A cysteine, set just after a proline and a glycine in a loop, marks the site considered here. Around it lie strands rich in small hydrophobic side chains, further loops and a helix. The target is annotated as an Fe-S type hydrolyase, tartrate beta subunit/fumarate domain protein, and the binder is a 63-residue minibinder with two helices. Every structure here is computed, and each verdict on binding is a prediction drawn from a modelled interface, with nothing measured.

Target sequence: MIELKTPITFDQIKDLKIGDVVYITGEIITARDQAHLRIRKFLEEGKELPYNFNGSCVFHAGPVIEKKEGQNVLRVVGPTTSIRMEPYADMVGKLGVKAIIGKGGMDQETQKACKKYGYIYLQAAPGCAVKLASGIEKVNGVHWEELSMPEAMWVFKANKFGPLVVGMDAEGNSVYKNLRSSAEKLLNEEKEK

Starting binder: SKFSEEEKEKILKEFEEITDEKFSKNVEYLLENNVEDKDEKIKEVFLKMIKAQEEVSELLYSQ

The predicted pose of the binder on its target:
């Protein structure tokens, strides 16, 4: 079992290879479409972010949270489609994020950023039907709750959250590039004929 | 070609969604049954999913 502990260091991930299965212990923060957009806007405007992303693990997810007895209780969480966050690959690296988690794949900008900044993409194996309590112990906090429940940044305490599969490694290798690059190459060769 | 660019993208996306669901179900089975060498089997299932998606992409974009 390969276990990554937040704040994740480059030493923890530098030798991970495509297909390796890993588990996360420590903190995981959720962020999807509106959170990424707001982070970018805050950075453009010179505003301080409400969370220190250095060494962090960002989970592309919109969880379902229930408020029970004055506490936030996680009911459902599963990955959302990661390719939607592709435009933010450079931003993610500049923040010092070390691992991003989602479903589906990502593309060339994320692959390049993984190498440039030393971070990895992890494809979540469990879908929305997977029981979440085994890897997420509690909700530690939330930021930007006014964005809505699925768009807010939720902070989870994780204990061996996974399994997660390395889809892009810190050397810039990607299992996904052959799907899209090969197809695009064939299409471009066809156009030049 | 039988399909427009829009149709090819839609077909590939739908196939990716189907294979992602199957991947998740296989992993869930491995976890629930405490399968020996589960992490190696998870890697195997993941790579099979990727290969299947690659084969569909090649069919859609081949001459």
């Amino acid at each position: 079992m390969i276990e990554l502990k937040t704040p994740i260091t480059f030493d923890q991930i530098k030798d991970l290879k495509i297909g390796d299965v890993v588990y996360i212990t420590g903190e995981i923060i959720t962020a999807r479409d509106q959170a990424h957009l707001r982070i970018r806007k805050f950075l453009e405007e010179g505003k301080e972010l409400p969370y220190n992303f250095n060494g962090s693990c960002v989970f592309h997810a919109g969880p379902v949270i229930e408020k029970k007895e004055g506490q936030n209780v996680l009911r459902v969480v599963g990955p959302t489609t990661s390719i939607r966050m592709e435009p933010y690959a450079d931003m993610v690296g500049k923040l010092g994020v070390k691992a991003i988690i989602g479903k589906g794949g990502m593309d060339q900008e994320t692959q390049k950023a993984c190498k440039k900044y030393g971070y990895i993409y992890l494809q979540a194996a469990p879908g929305c039907a997977v029981k979440l309590a085994s890897g997420i112990e509690k909700v530690n906090g939330v930021h930007w709750e006014e964005l809505s429940m699925p768009e807010a940044m939720w902070v989870f305490k994780a204990n061996k959250f996974g399994p997660l599969v390395v889809g892009m490694d810190a050397e810039g290798n990607s299992v996904y590039k052959n799907l899209r690059s090969s197809a695009e190459k064939l299409l471009n060769e066809e156009k030049e004929k | 070609s039988k399909f427009s660019e829009e149709e090819k993208e839609k077909i590939l996306k739908e196939f990716e969604e189907i294979t992602d669901e199957k991947f998740s179900k296989n992993v869930e089975y491995l976890l629930e049954n405490n399968v020996e060498d589960k992490d190696e089997k998870i890697k195997e299932v993941f790579l099979k999913m990727i290969k299947a998606q690659e084969e569909v992409s090649e069919l859609l974009y081949s001459q």

Mutations are always in the binder, and residues numbered above 100 always belong to the target. Each mutant is built on the current lead, initially the starting binder, and compared with it.

The first mutant has valine in place of Glu5 and tyrosine in place of Val27, and it ranks worse. Position 5 still touches Leu187. Val27 rests on Ala125 and Pro163, whereas the tyrosine lies against Cys128, and the whole binder shifts. The ring may be too large for the valine's space, though the two mutations are not separated.

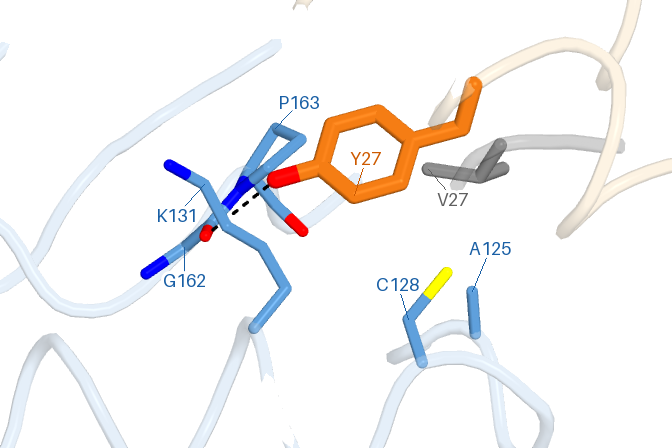
Tyrosine in place of Val27 near Ala125, Cys128 and Pro163, with the old side chain gray, the new one orange and the target's residues blue. Each close-up shows one of several predicted models, with close polar atoms joined by dashes; the text counts only contacts that most of the models share.

With alanine in place of Ile42 and isoleucine in place of Met49, the design ranks far worse. No reliable bound arrangement emerges. In the lead, Ile42 of the second helix covers the target's Val21 and Pro163, while Met49 only grazes Gln123. Removing most of that hydrophobic cover is a plausible cause, but either mutation could contribute.

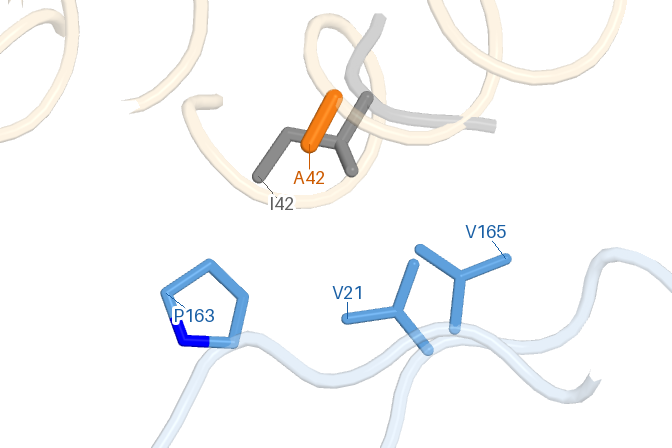
Alanine in place of Ile42, with the target's Val21, Pro163 and Val165.

Phenylalanine in place of Asp39 is predicted to impair binding severely. The aspartate lies against the target's Val21 and Tyr23 and hydrogen-bonds to that tyrosine. Phenylalanine is bulkier and cannot make this bond, which may be why the mutant cannot be placed with confidence.

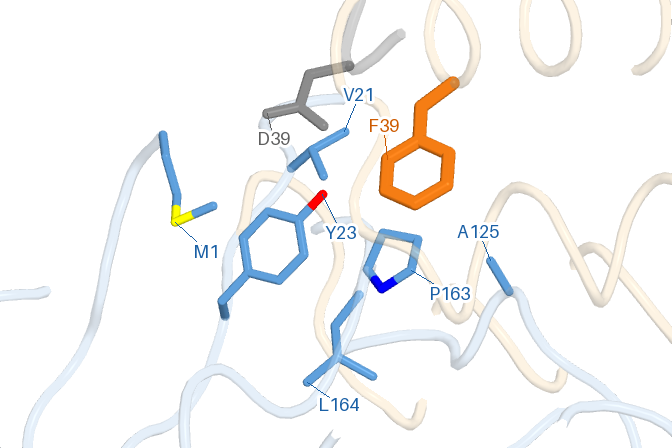
Phenylalanine in place of Asp39, overlaid on the lead's pose near the target's Val21, Tyr23 and Pro163.

Valine in place of Ile42, together with asparagine in place of Gln63, leaves the ranking about the same. Valine keeps isoleucine's branching next to the backbone and still meets the target's Val21 and Pro163. The binder's last residue gives up only a faint touch on Glu190. The lead is retained.

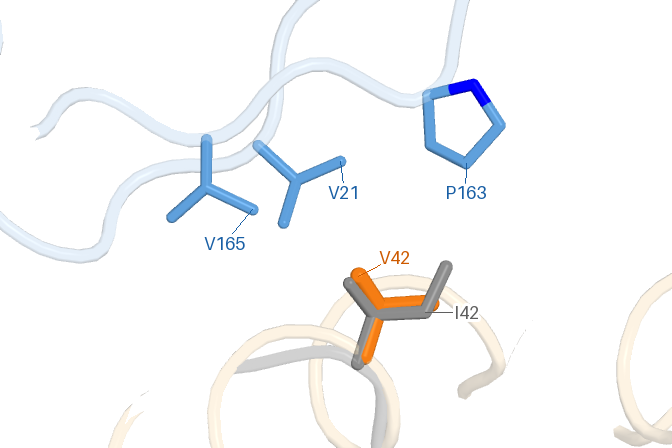
Valine in place of Ile42, beside the target's Val21, Pro163 and Val165.

Given valine in place of Leu47, the modelled interaction gets weaker. The leucine only brushes Val175, and valine makes no lasting contact. Further along, the binder's Gln53 and Glu54 leave Leu179, with Glu54 moving to Lys177. Leu47 may therefore help seat the second helix, a conformation that leucine favors more than valine does.

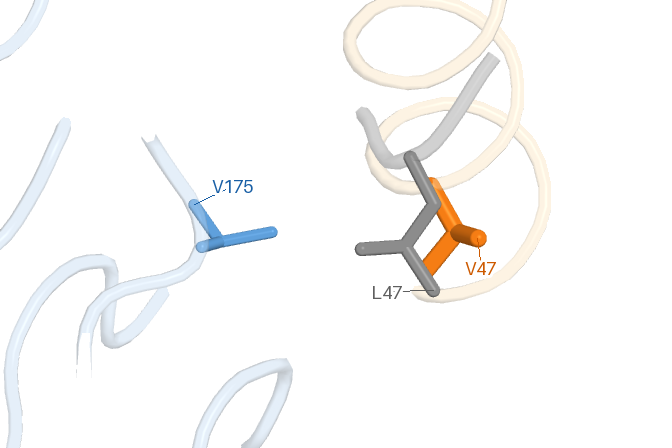
Valine in place of Leu47, next to the target's Val175.

Serine in place of Glu9 and glutamate in place of Asp20 are together expected to help. Position 9 has no stable contact before or after. At position 20, in the first helix, glutamate keeps the hydrogen bond to Gln123 and adds one to the backbone of Gln123's neighbor in space, Gly104. The extra reach probably outweighs a bond lost between the binder's Ser57 and the Leu179 backbone. Both mutations enter the current lead.

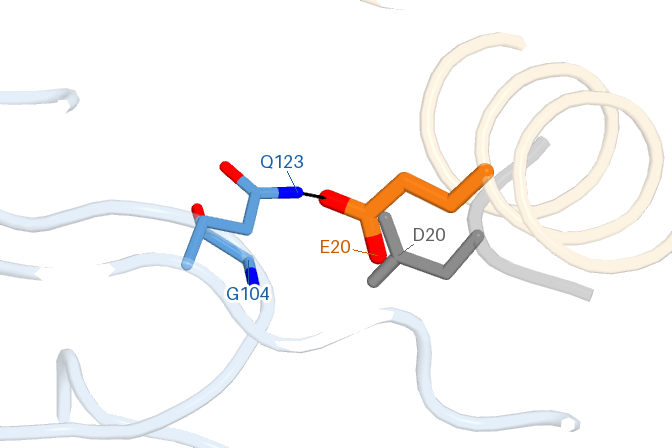
Glutamate in place of Asp20, with the target's Gly104 and Gln123.

A mutant with valine in place of Ile42 and isoleucine in place of Lys43 ranks far worse. It has no dependable pose. Valine was tolerated in an earlier lead, so suspicion falls on position 43, where lysine lies against the target's Gly19. A stiff, branched side chain may fit poorly against that exposed backbone.

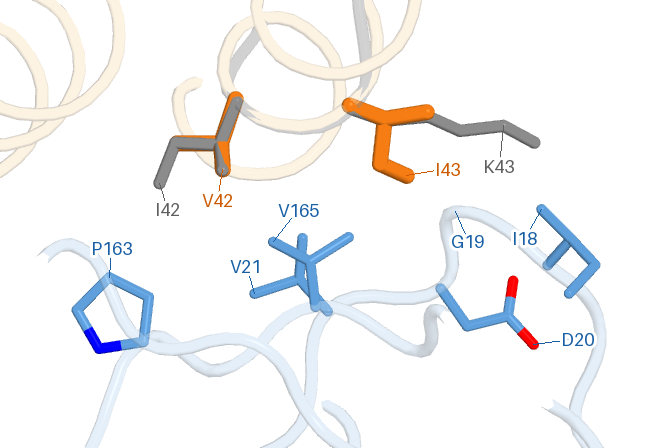
Valine in place of Ile42 and isoleucine in place of Lys43, overlaid on the lead's pose near the target's Gly19, Val21 and Pro163.

Methionine in place of Glu16 is predicted to improve binding. This trades a salt bridge with Arg180 for light contact with Gly104 and Leu179, while the binder's Glu54 gains packing against Asn178. Exposed salt bridges are often worth little because water competes for both charges, so a flexible nonpolar chain may serve better here. The mutant becomes the current lead.

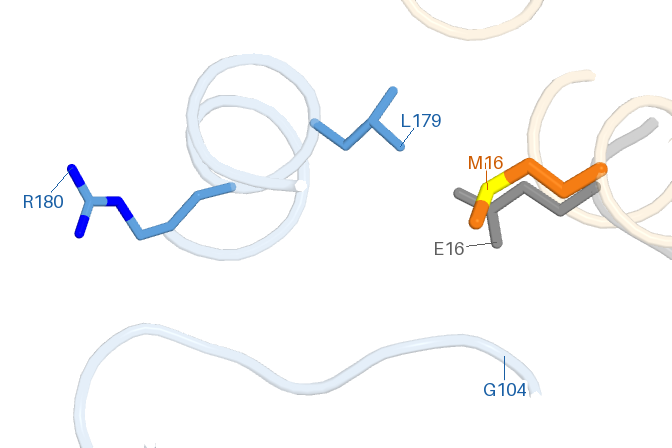
Methionine in place of Glu16, among the target's Gly104, Leu179 and Arg180.

Putting glutamate in place of Ser9 and isoleucine in place of Ser24 is expected to hurt. Position 9 again stays clear of the target. Ser24 fits against Ala125 and Pro126 and hydrogen-bonds to the Gly127 backbone, whereas isoleucine merely leans on Gly127. The loop seems to prefer a small polar partner, although the restored glutamate may share the cost.

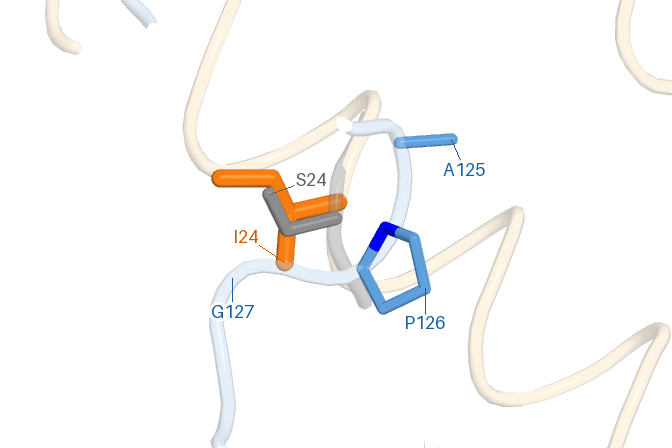
Isoleucine in place of Ser24, facing the target's Ala125, Pro126 and Gly127.

The ranking hardly moves with tyrosine in place of Glu32 and isoleucine in place of Lys38. Glu32's contact with Lys131 disappears, as does Lys38's slight touch on the target's Tyr23. Meanwhile the binder's Ser24 and Glu28 gain hydrogen bonds to the backbone of Ala125 and Gly127, respectively, perhaps in compensation. Neither mutation is kept.

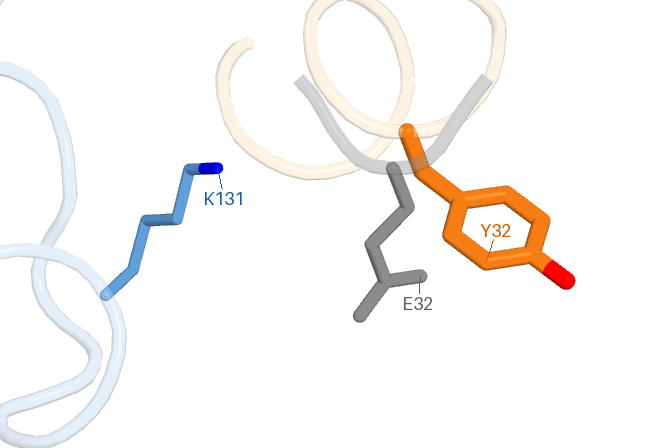
Tyrosine in place of Glu32, near the target's Lys131.

Asparagine in place of Glu28 also makes little predicted difference. Glutamate rests against Cys128, while the shorter amide hydrogen-bonds to the Gly127 backbone. The exchange appears to be even, and the lead keeps its glutamate.

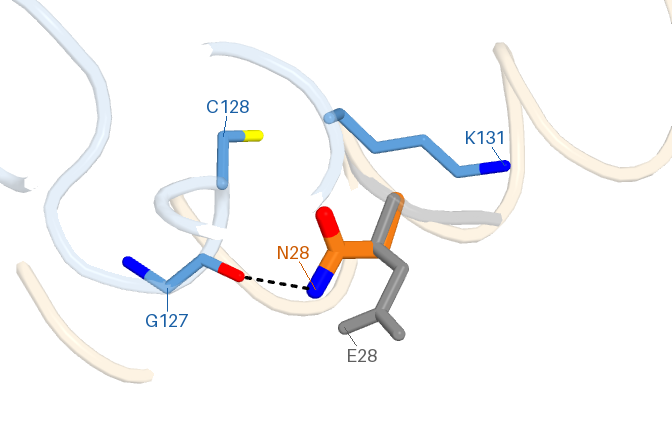
Asparagine in place of Glu28, with the target's Gly127, Cys128 and Lys131.

With leucine in place of Ile42, the modelled interaction gets weaker. Leucine still touches the target's Val21 and Pro163, but the binder's nearby Asp39 no longer packs against the target's Tyr23. Since valine was tolerated, shape may matter more than size: isoleucine and valine branch at the first side-chain carbon, and leucine one carbon further out.

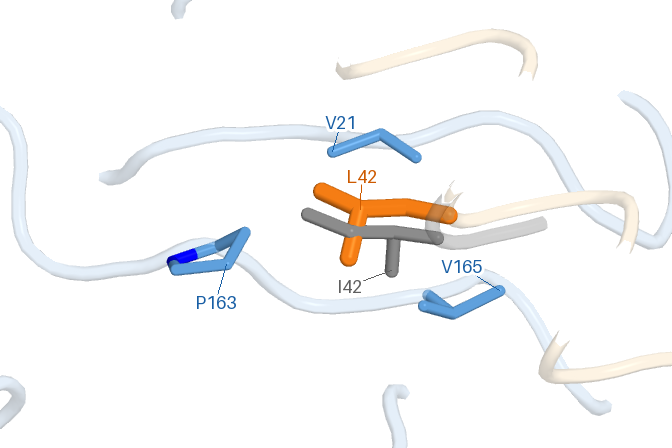
Leucine in place of Ile42, against the target's Val21, Pro163 and Val165.

Leucine in place of Ile50 ranks worse. Both residues sit against Val175 and Tyr176, so the contacts do not explain the difference. A subtler mismatch in shape is possible.

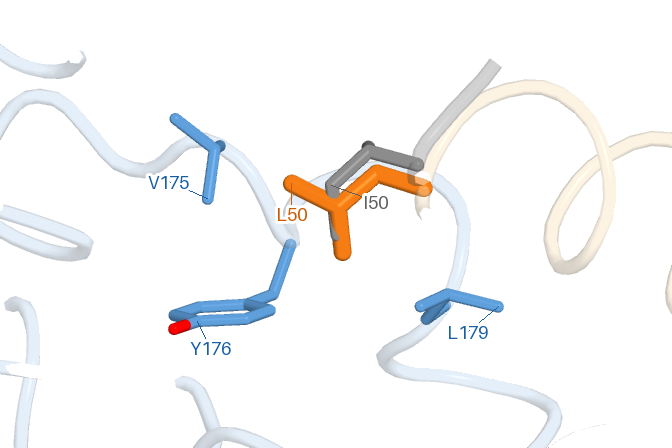
Leucine in place of Ile50, beside the target's Val175, Tyr176 and Leu179.

Glycine in place of Ser9, combined with histidine in place of Phe46, is expected to hurt badly. Phe46 spans Gln123, Val165 and Val175 in the middle of the interface. Histidine hydrogen-bonds to Gln123 and keeps Val165 but loses Val175, and a polar ring probably suits this greasy patch poorly. Glycine, which just grazes Ala183 and Leu186, could also loosen the first helix.

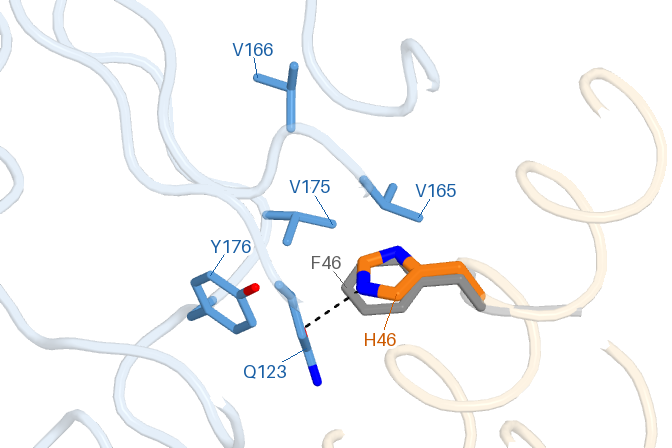
Histidine in place of Phe46, with the target's Gln123, Val165 and Val175.

With tryptophan in place of Phe23 and glutamine in place of Glu54, the modelled interaction gets stronger. Phenylalanine rests on Ala125, and the larger ring extends to Ala124 and Val165 as well. Glutamine leaves Asn178 and Leu179 to hydrogen-bond with the Val175 backbone, plausibly because its amide can donate a bond where a carboxylate cannot. The binder's Leu12 and Met16 also settle onto Leu179, and its Glu20 onto Lys103. The credit cannot be divided, and both mutations join the current lead.

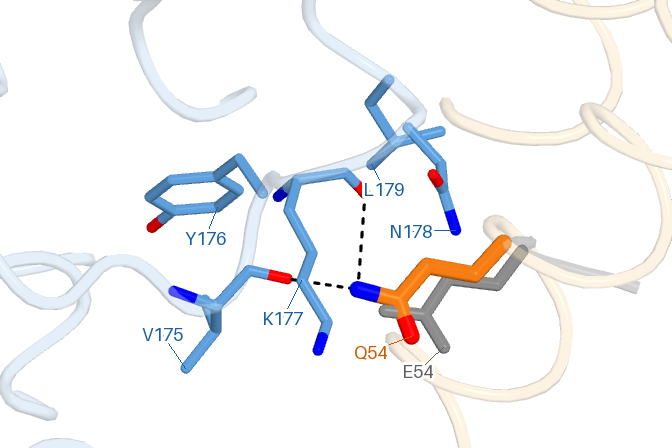
Glutamine in place of Glu54, along the target's Val175, Asn178 and Leu179.

Tryptophan in place of Tyr61 leaves predicted binding essentially unchanged. The larger ring keeps Ser182 and also reaches Ala183, but extra contact at this end of the second helix apparently adds little. Tyrosine stays.

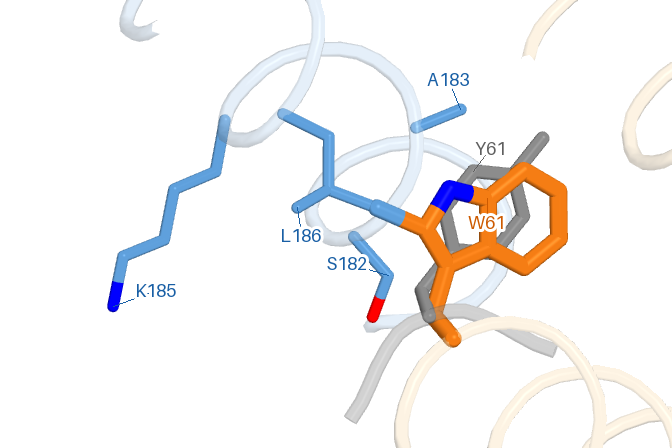
Tryptophan in place of Tyr61, near the target's Ser182, Ala183 and Leu186.

Phenylalanine in place of Ser9 and lysine in place of Val27 are predicted to impair binding greatly. No trustworthy complex results. In this lead, Val27 nestles against Ala125 and Cys128, where a long, charged chain would be hard to accommodate. Ser9 skims Leu186, however, so a bulky ring there might also interfere.

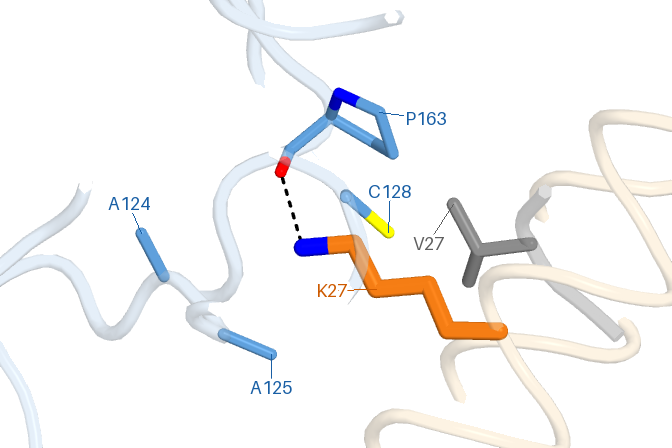
Lysine in place of Val27, with the target's Ala125, Cys128 and Pro163.

Threonine in place of Ser4 ranks about level with the lead. Neither side chain, in the loop at the binder's start, holds a contact with the target, which fits the lack of effect. The mutation is not adopted.

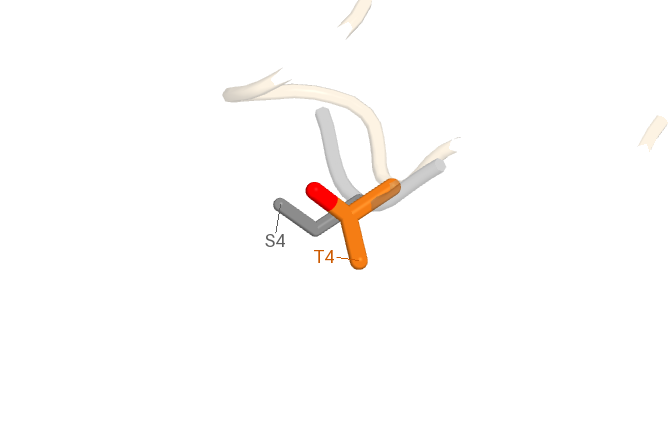
Threonine in place of Ser4, with no target residue close enough to be drawn.

The best design overall carries Ser9, Met16, Glu20, Trp23 and Gln54. It ranks far better than the starting binder, and its interface is predicted with confidence.

Final binder: SKFSEEEKSKILKEFMEITEEKWSKNVEYLLENNVEDKDEKIKEVFLKMIKAQQEVSELLYSQ

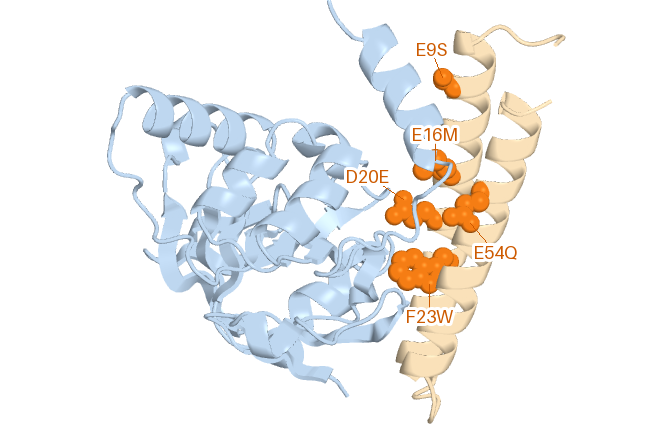
The final complex, with the target pale blue, the binder pale orange and the side chains that differ from the start as orange spheres.

The predictions favor a closely fitted hydrophobic center. On the binder, that means large aromatic rings at 23 and 46 over Ala125, Val165 and Val175, and a compact valine at 27 against Ala125 and Cys128. It also means isoleucine or valine at 42 on the target's Val21 and Pro163, and isoleucine at 50 on Val175 and Tyr176. Leucine is preferred to valine at 47, and methionine to glutamate at 16, near Leu179.

Around this center, the favored designs have polar side chains of the right reach, often bonding to the target's backbone: Glu20 to Gly104 and Gln123, Ser24 to Gly127, Asp39 to the target's Tyr23, and Gln54 to Val175. Lysine is best kept at 43. Binder positions 4, 28, 32, 38, 61 and 63 appear tolerant of the changes tried.

Single mutations argue against phenylalanine at 39 and leucine at 42 or 50. Paired mutations, with less certainty, argue against bulk at 24, bulk or charge at 27, alanine at 42, isoleucine at 43 and a polar ring at 46.